User: The target is a bacterial VapC family toxin from a type II toxin-antitoxin system: MSSRLLLDTHVALWWFSANPRLNAESLEEIAQSECWLSAASVWEVAIKFKLGKLPITPTAFLVAANVGGFRLLNITPSHTIATADLPVFHSDPFDRLLLAQAKLEKLTLITADNTLLAYGKNVRCL
The starting binder is a nanobody: QVQLVETGGGLVQAGGSLRLSCVASGGSYIIMSMGWFRQAPGKERDFVAGILIIGDYTYYQDSVKGRFTISRDNAKNTVYLQMNSLKPEDTAVYYCKAKAPSRSRPRDVPDVWGRGTLVTVSS

Predicted complex (target, then binder):
Amino acid sequence: MSSRLLLDTHVALWWFSANPRLNAESLEEIAQSECWLSAASVWEVAIKFKLGKLPITPTAFLVAANVGGFRLLNITPSHTIATADLPVFHSDPFDRLLLAQAKLEKLTLITADNTLLAYGKNVRCL
Amino acid sequence: QVQLVETGGGLVQAGGSLRLSCVASGGSYIIMSMGWFRQAPGKERDFVAGILIIGDYTYYQDSVKGRFTISRDNAKNTVYLQMNSLKPEDTAVYYCKAKAPSRSRPRDVPDVWGRGTLVTVSS
Repeated sequence: MSSRLLLDTHVALWWFSANPRLNAESLEEIAQSECWLSAASVWEVAIKFKLGKLPITPTAFLVAANVGGFRLLNITPSHTIATADLPVFHSDPFDRLLLAQAKLEKLTLITADNTLLAYGKNVRCL
Repeated sequence: QVQLVETGGGLVQAGGSLRLSCVASGGSYIIMSMGWFRQAPGKERDFVAGILIIGDYTYYQDSVKGRFTISRDNAKNTVYLQMNSLKPEDTAVYYCKAKAPSRSRPRDVPDVWGRGTLVTVSS
């Protein structure tokens, strides 16, 4: 039974870079699962790159996702509408969009932010 | 298969500098990232520095930030670790590691390790 995972932006970067924050159990799960990255993460990288907060370009982030065999999830109006239905536990618009996408697309969101666990069982914190 | 060879280790006085090299060779492969780890006697391998080859995105363990620089040659599967302001605590065997996703199962490929190169920093 393979899981269907949506990796948040920083978890994806950890995988691309072989960052030791990803332990052996997580690496095995990512290897065995259907893995997705959102266009919202590409957009987050673009913003943080422009602001000098993240040194990787959005183009390089997308190329790494393709080399790693990640599927790209487009943003649809249904996804954006669904963010309005989320409880006000968290205000970051990128996280809220990822949460809405994960719920609608029946993906498990893998995140480093444990405050997102409040949104339900479809969220897993590393 | 991908093979990694480290060079540049040696003995250096505290405050000195060394430059390590890691050359990736063999087989048909795409290298996504490369990095340096070190292992002091009686301790576990510890992360030092890494580079995402695709975007020249670099990252460092806090203890080496500002002193060590990871870089690569433009057209080569070679990464470097420039180690400045060396301390006795930096004494270790330094290992190179690479992540090289396969075409068929890109996320299910073990990382590749080199054999290591010894760095000794005398006081």
Where does it sit?

Advisor: On a largely helical surface that includes target W15, F16, S17 and the stretch from A60 to G69. Numbering runs sequentially along each chain, not by an antibody scheme. All structures and effects here are model predictions, with no experimental test behind them. Each variant is compared with the baseline, the best design so far.

User: What do S33Q and G55D do?

Advisor: They are predicted to weaken binding greatly. S33 in CDR1 hydrogen-bonds to the backbone of target F16, while G55 in CDR2 grazes target A60. The variant has no reliable pose, perhaps because larger side chains crowd these spots.

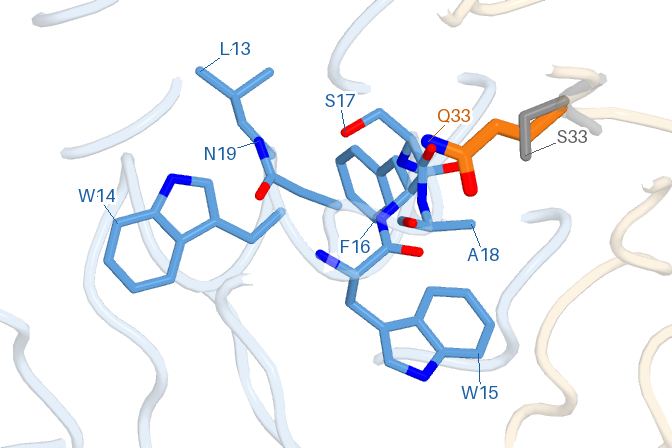
S33Q overlaid on the baseline pose near target F16 and S17, with the old side chain gray, the new one orange and target residues blue. The close-ups each come from a single predicted structure, whose polar contacts are dashed; the description keeps to bonds found in a majority of the models.

User: How about S33P, I54R and P101A?

Advisor: The predicted effect is strongly negative, leaving no dependable pose. Proline removes the hydroxyl of S33, and arginine brings charge where I54 in CDR2 rests on nonpolar target A60, V63, A64 and V67. Either could be costly.

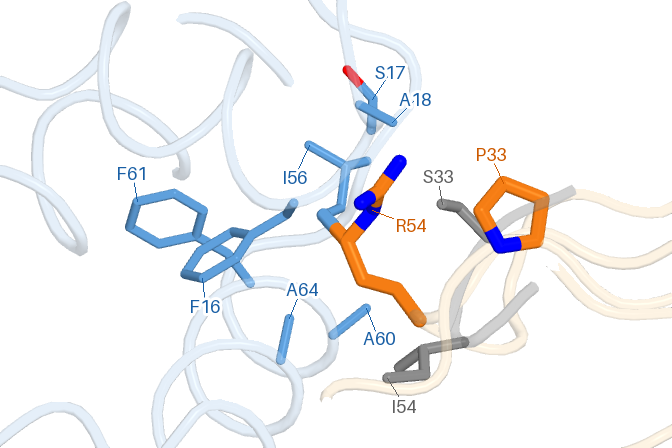
I54R and S33P near target F16, S17, A60 and A64.

User: And G55R, K97D and D108E?

Advisor: This set is predicted to be very damaging, and its placement becomes uncertain. The original residues only brush target A60, A18 and A31, respectively, so contacts explain little.

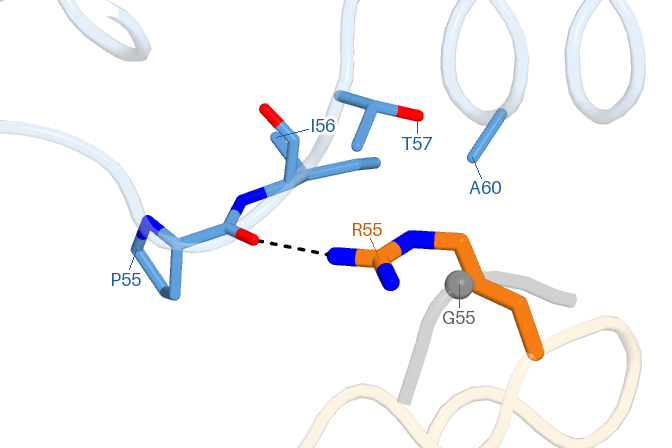
G55R near target P55, I56 and A60.

User: What happens with K99T, P106F and D111Y in CDR3?

Advisor: They are predicted to weaken binding. K99 lies against target W15 and A18, whereas the shorter threonine hardly reaches A18. F106 gives up proline's contacts with target G68 and G69, and Y111 finds no steady partner. A new hydrogen bond from binder S102 to the target G68 backbone apparently cannot compensate.

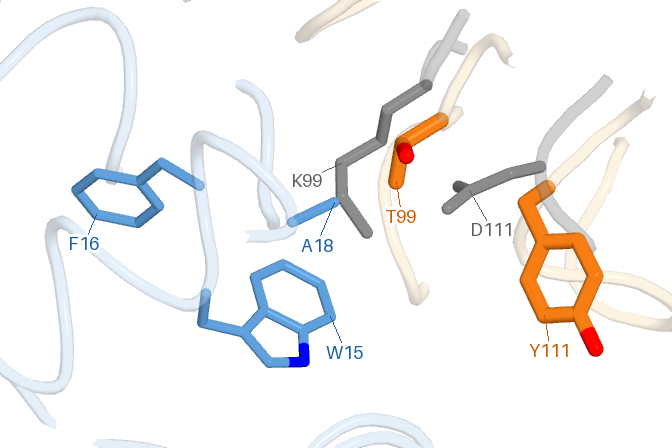
K99T and D111Y, with target W15, F16 and A18.

User: What about L52D, R107T and D108L?

Advisor: The predicted effect is severely negative, with no convincing pose. Aspartate puts charge where L52 meets target F16. Threonine is probably too short to replace R107, which hydrogen-bonds to the backbone of target I30, S33, G68 and G69.

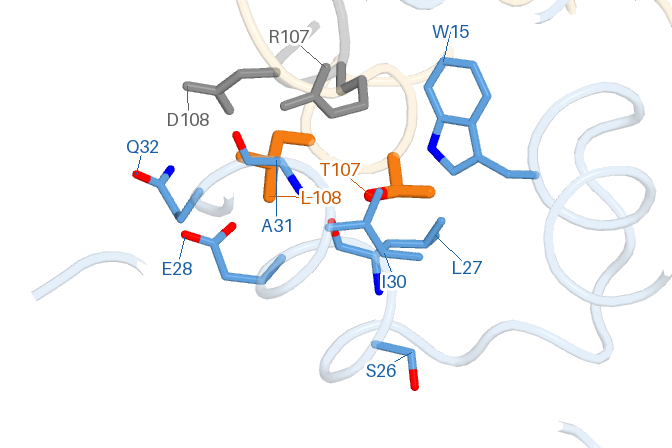
R107T and D108L overlaid on the baseline pose near target W15, I30 and A31.

User: How do K99F, P101V and D111H fare?

Advisor: They are predicted to strengthen binding, and this variant becomes the baseline. F99 keeps lysine's contacts with target W15 and A18 and adds F16, plausibly because its ring suits that aromatic patch. Unlike aspartate, H111 touches target L27 and hydrogen-bonds to E28, while V101 only skims V67. Binder S33 shifts its hydrogen bond to the target S17 backbone. No single replacement can be credited.

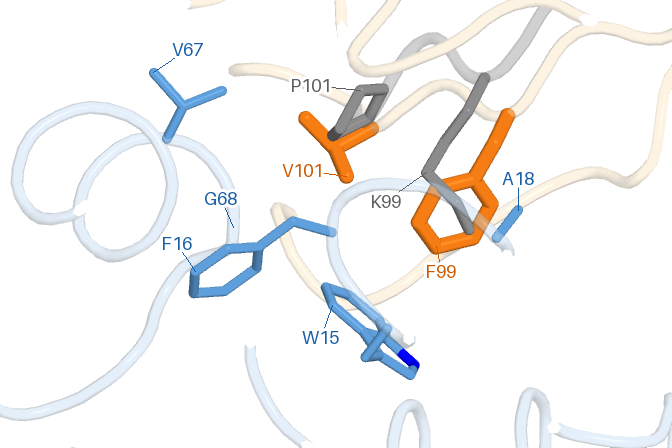
K99F and P101V near target W15, F16, A18 and V67.

User: What comes of I54L, Y57P and F99G?

Advisor: The combination is predicted to be highly damaging and yields no trustworthy pose. It removes two rings, Y57 against target L13 and P55, and F99 against target W15, F16 and A18, probably stripping away much of the packing.

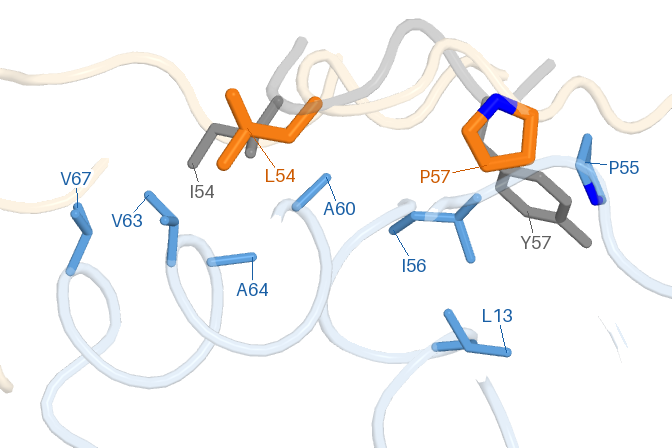
I54L and Y57P near target L13, P55, V63 and V67.

User: And S33G with F99L?

Advisor: Binding is predicted to weaken sharply, and the pose is unresolved. Glycine leaves no side chain against target S17, and leucine, though hydrophobic, may cover target W15 and F16 less well than a flat ring.

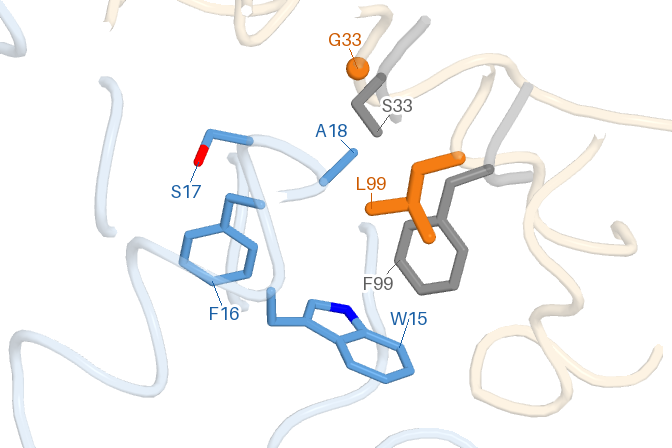
F99L and S33G near target W15, F16, S17 and A18.

User: What about Y59M, F99Y and P106V?

Advisor: Their predicted effect is strongly negative, with no settled pose. Methionine lacks the hydroxyl with which Y59 in CDR2 can hydrogen-bond to the target S17 backbone. Tyrosine at 99 adds a hydroxyl to a nonpolar contact, which may also hurt.

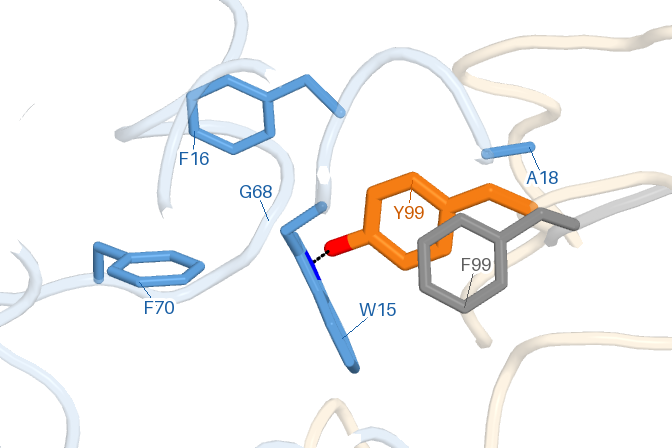
F99Y near target W15, F16 and A18.

User: How do I54V, V101F and R107Y compare?

Advisor: They are predicted to weaken binding substantially, and the nanobody cannot be placed with confidence. Valine shortens the side chain against target V63 and V67, phenylalanine adds bulk nearby, and tyrosine is unlikely to reproduce arginine's hydrogen bonds to target I30 and G68.

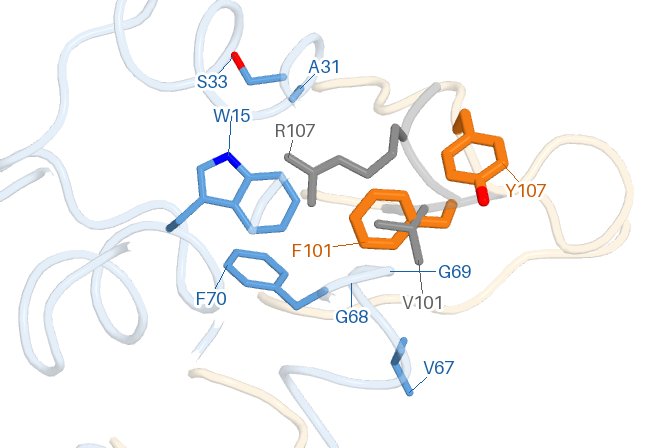
R107Y and V101F overlaid on the baseline pose near target W15, V67 and G68.

User: And L52V, I54M and Y59F?

Advisor: These are predicted to be very damaging, again without a reliable pose. Each is chemically mild, but together they reshape the contacts with target F16 and the A60 to V67 helix and remove the hydroxyl facing target S17. CDR2 seems to need a precise fit.

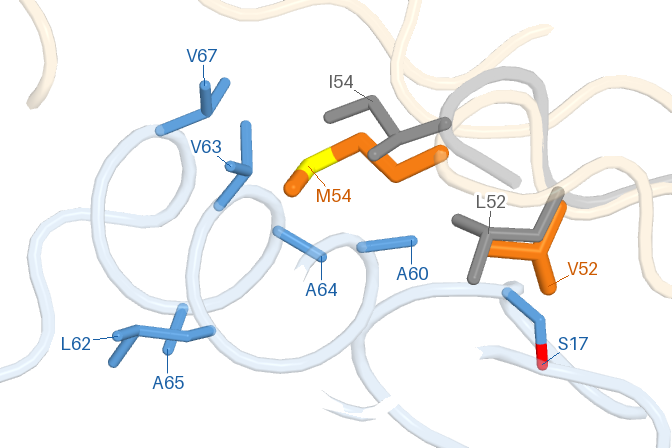
I54M and L52V overlaid on the baseline pose near target S17, V63 and A64.

User: What do S28T, S102G and S104E do?

Advisor: They are predicted to be advantageous and are carried forward. None of these positions touches the target steadily, before or after. Binder V101 gains target W15 while binder M32 loses target A64, so the benefit may come indirectly through loop shape.

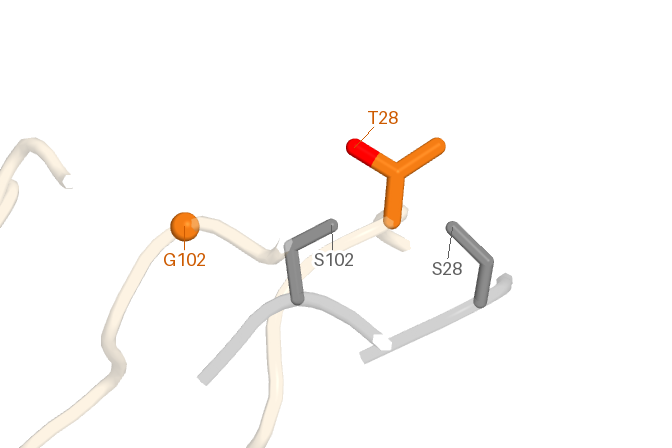
S28T and S102G, with no target residue close enough to draw.

User: How about L52R, F99Y and V109A?

Advisor: The predicted effect is heavily negative, and no clear pose emerges. Arginine brings charge beside target F16, alanine trims a contact with target E28, and F99Y appears in another poor variant, though never alone.

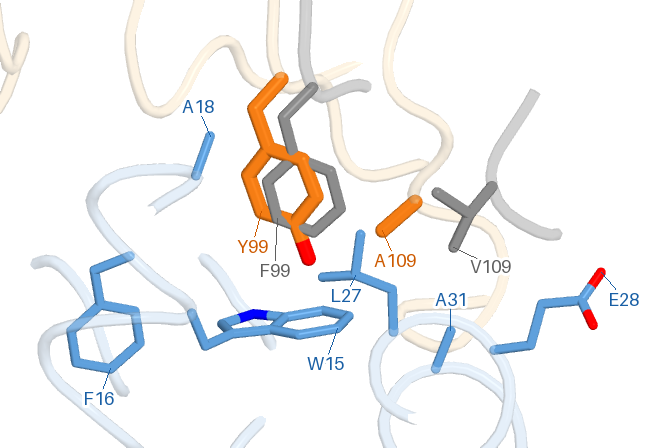
F99Y and V109A near target W15, F16, E28 and A31.

User: And T28S, R105N and H111L?

Advisor: They are predicted to be tolerated, with essentially no change, so the baseline stays. N105 loses arginine's hydrogen bond to the target G69 backbone. L111 reaches target L27, whereas H111 has no steady contact in this baseline. Loss and gain may offset each other.

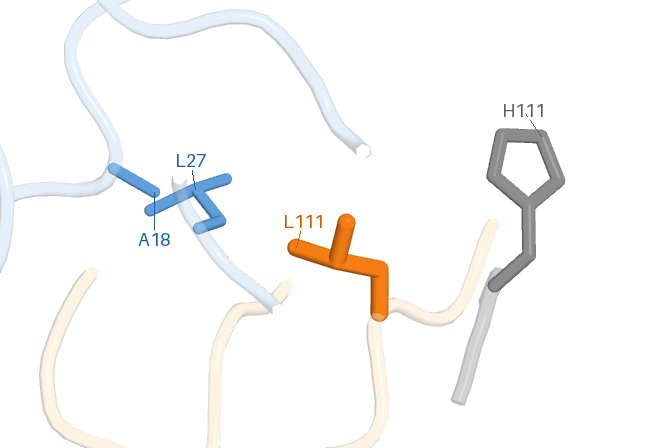
H111L near target A18 and L27.

User: What happens with I30T and P110I?

Advisor: The pair is predicted to strengthen binding and joins the baseline. T30 in CDR1 touches target V67 as isoleucine does, and position 110 makes no steady contact either way. Elsewhere, binder P106 settles against target G68 and G69 and binder R107 against target W15, while a few other CDR3 contacts fade. Removing a proline may let the loop reseat.

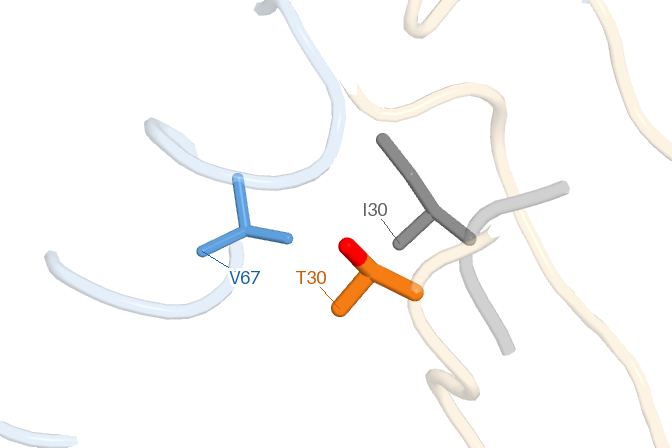
I30T beside target V67.

User: What about I54L, Y57M and V101I?

Advisor: They are predicted to weaken binding greatly. L54 keeps target V63, A64 and V67 but loses A60. M57 keeps target L13, P55 and I56 but loses L54, and I101 trades target V67 for W15. Thinner CDR2 packing may contribute, though these modest shifts hardly explain so large a drop.

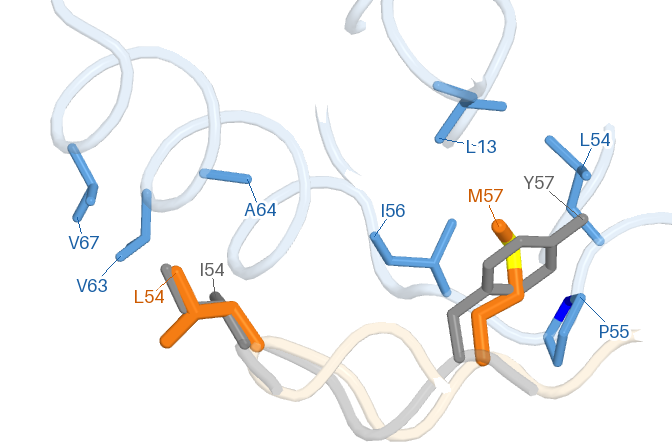
I54L and Y57M near target L13, L54, P55 and V63.

User: Which design is best overall?

Advisor: The one carrying S28T, I30T, K99F, P101V, S102G, S104E, P110I and D111H, which has a confidently modelled interface and is predicted to bind far better than the start: QVQLVETGGGLVQAGGSLRLSCVASGGTYTIMSMGWFRQAPGKERDFVAGILIIGDYTYYQDSVKGRFTISRDNAKNTVYLQMNSLKPEDTAVYYCKAFAVGRERPRDVIHVWGRGTLVTVSS

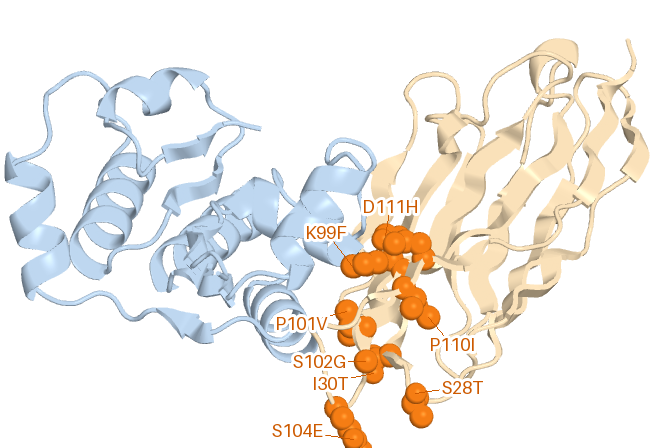
The final complex, with the target pale blue, the binder pale orange and the changed side chains as orange spheres.

User: What does this target want from a binder?

Advisor: The predictions favor nonpolar packing held in place by hydrogen bonds to the target's backbone. Binder F99, L52 and M32 cover the patch around target W15 and F16, with phenylalanine the preferred residue at 99. Branched I54 fits the helix from target A60 to V67, and aromatic Y57 lies against target L13 and L54 to I56. Small, polar S33 and the hydroxyl-bearing Y59 engage the target S17 backbone, while long R107 bonds to the backbone of target I30, A31 and G68.

The predictions disfavor charge at binder positions 52 and 54, and every variant that replaces S33, L52, I54, Y57, Y59, F99 or R107 fares much worse, even with similar side chains. Because replacements come in groups, individual blame remains uncertain. The room for change appears to lie at peripheral loop positions such as 28, 30, 102, 104, 110 and 111.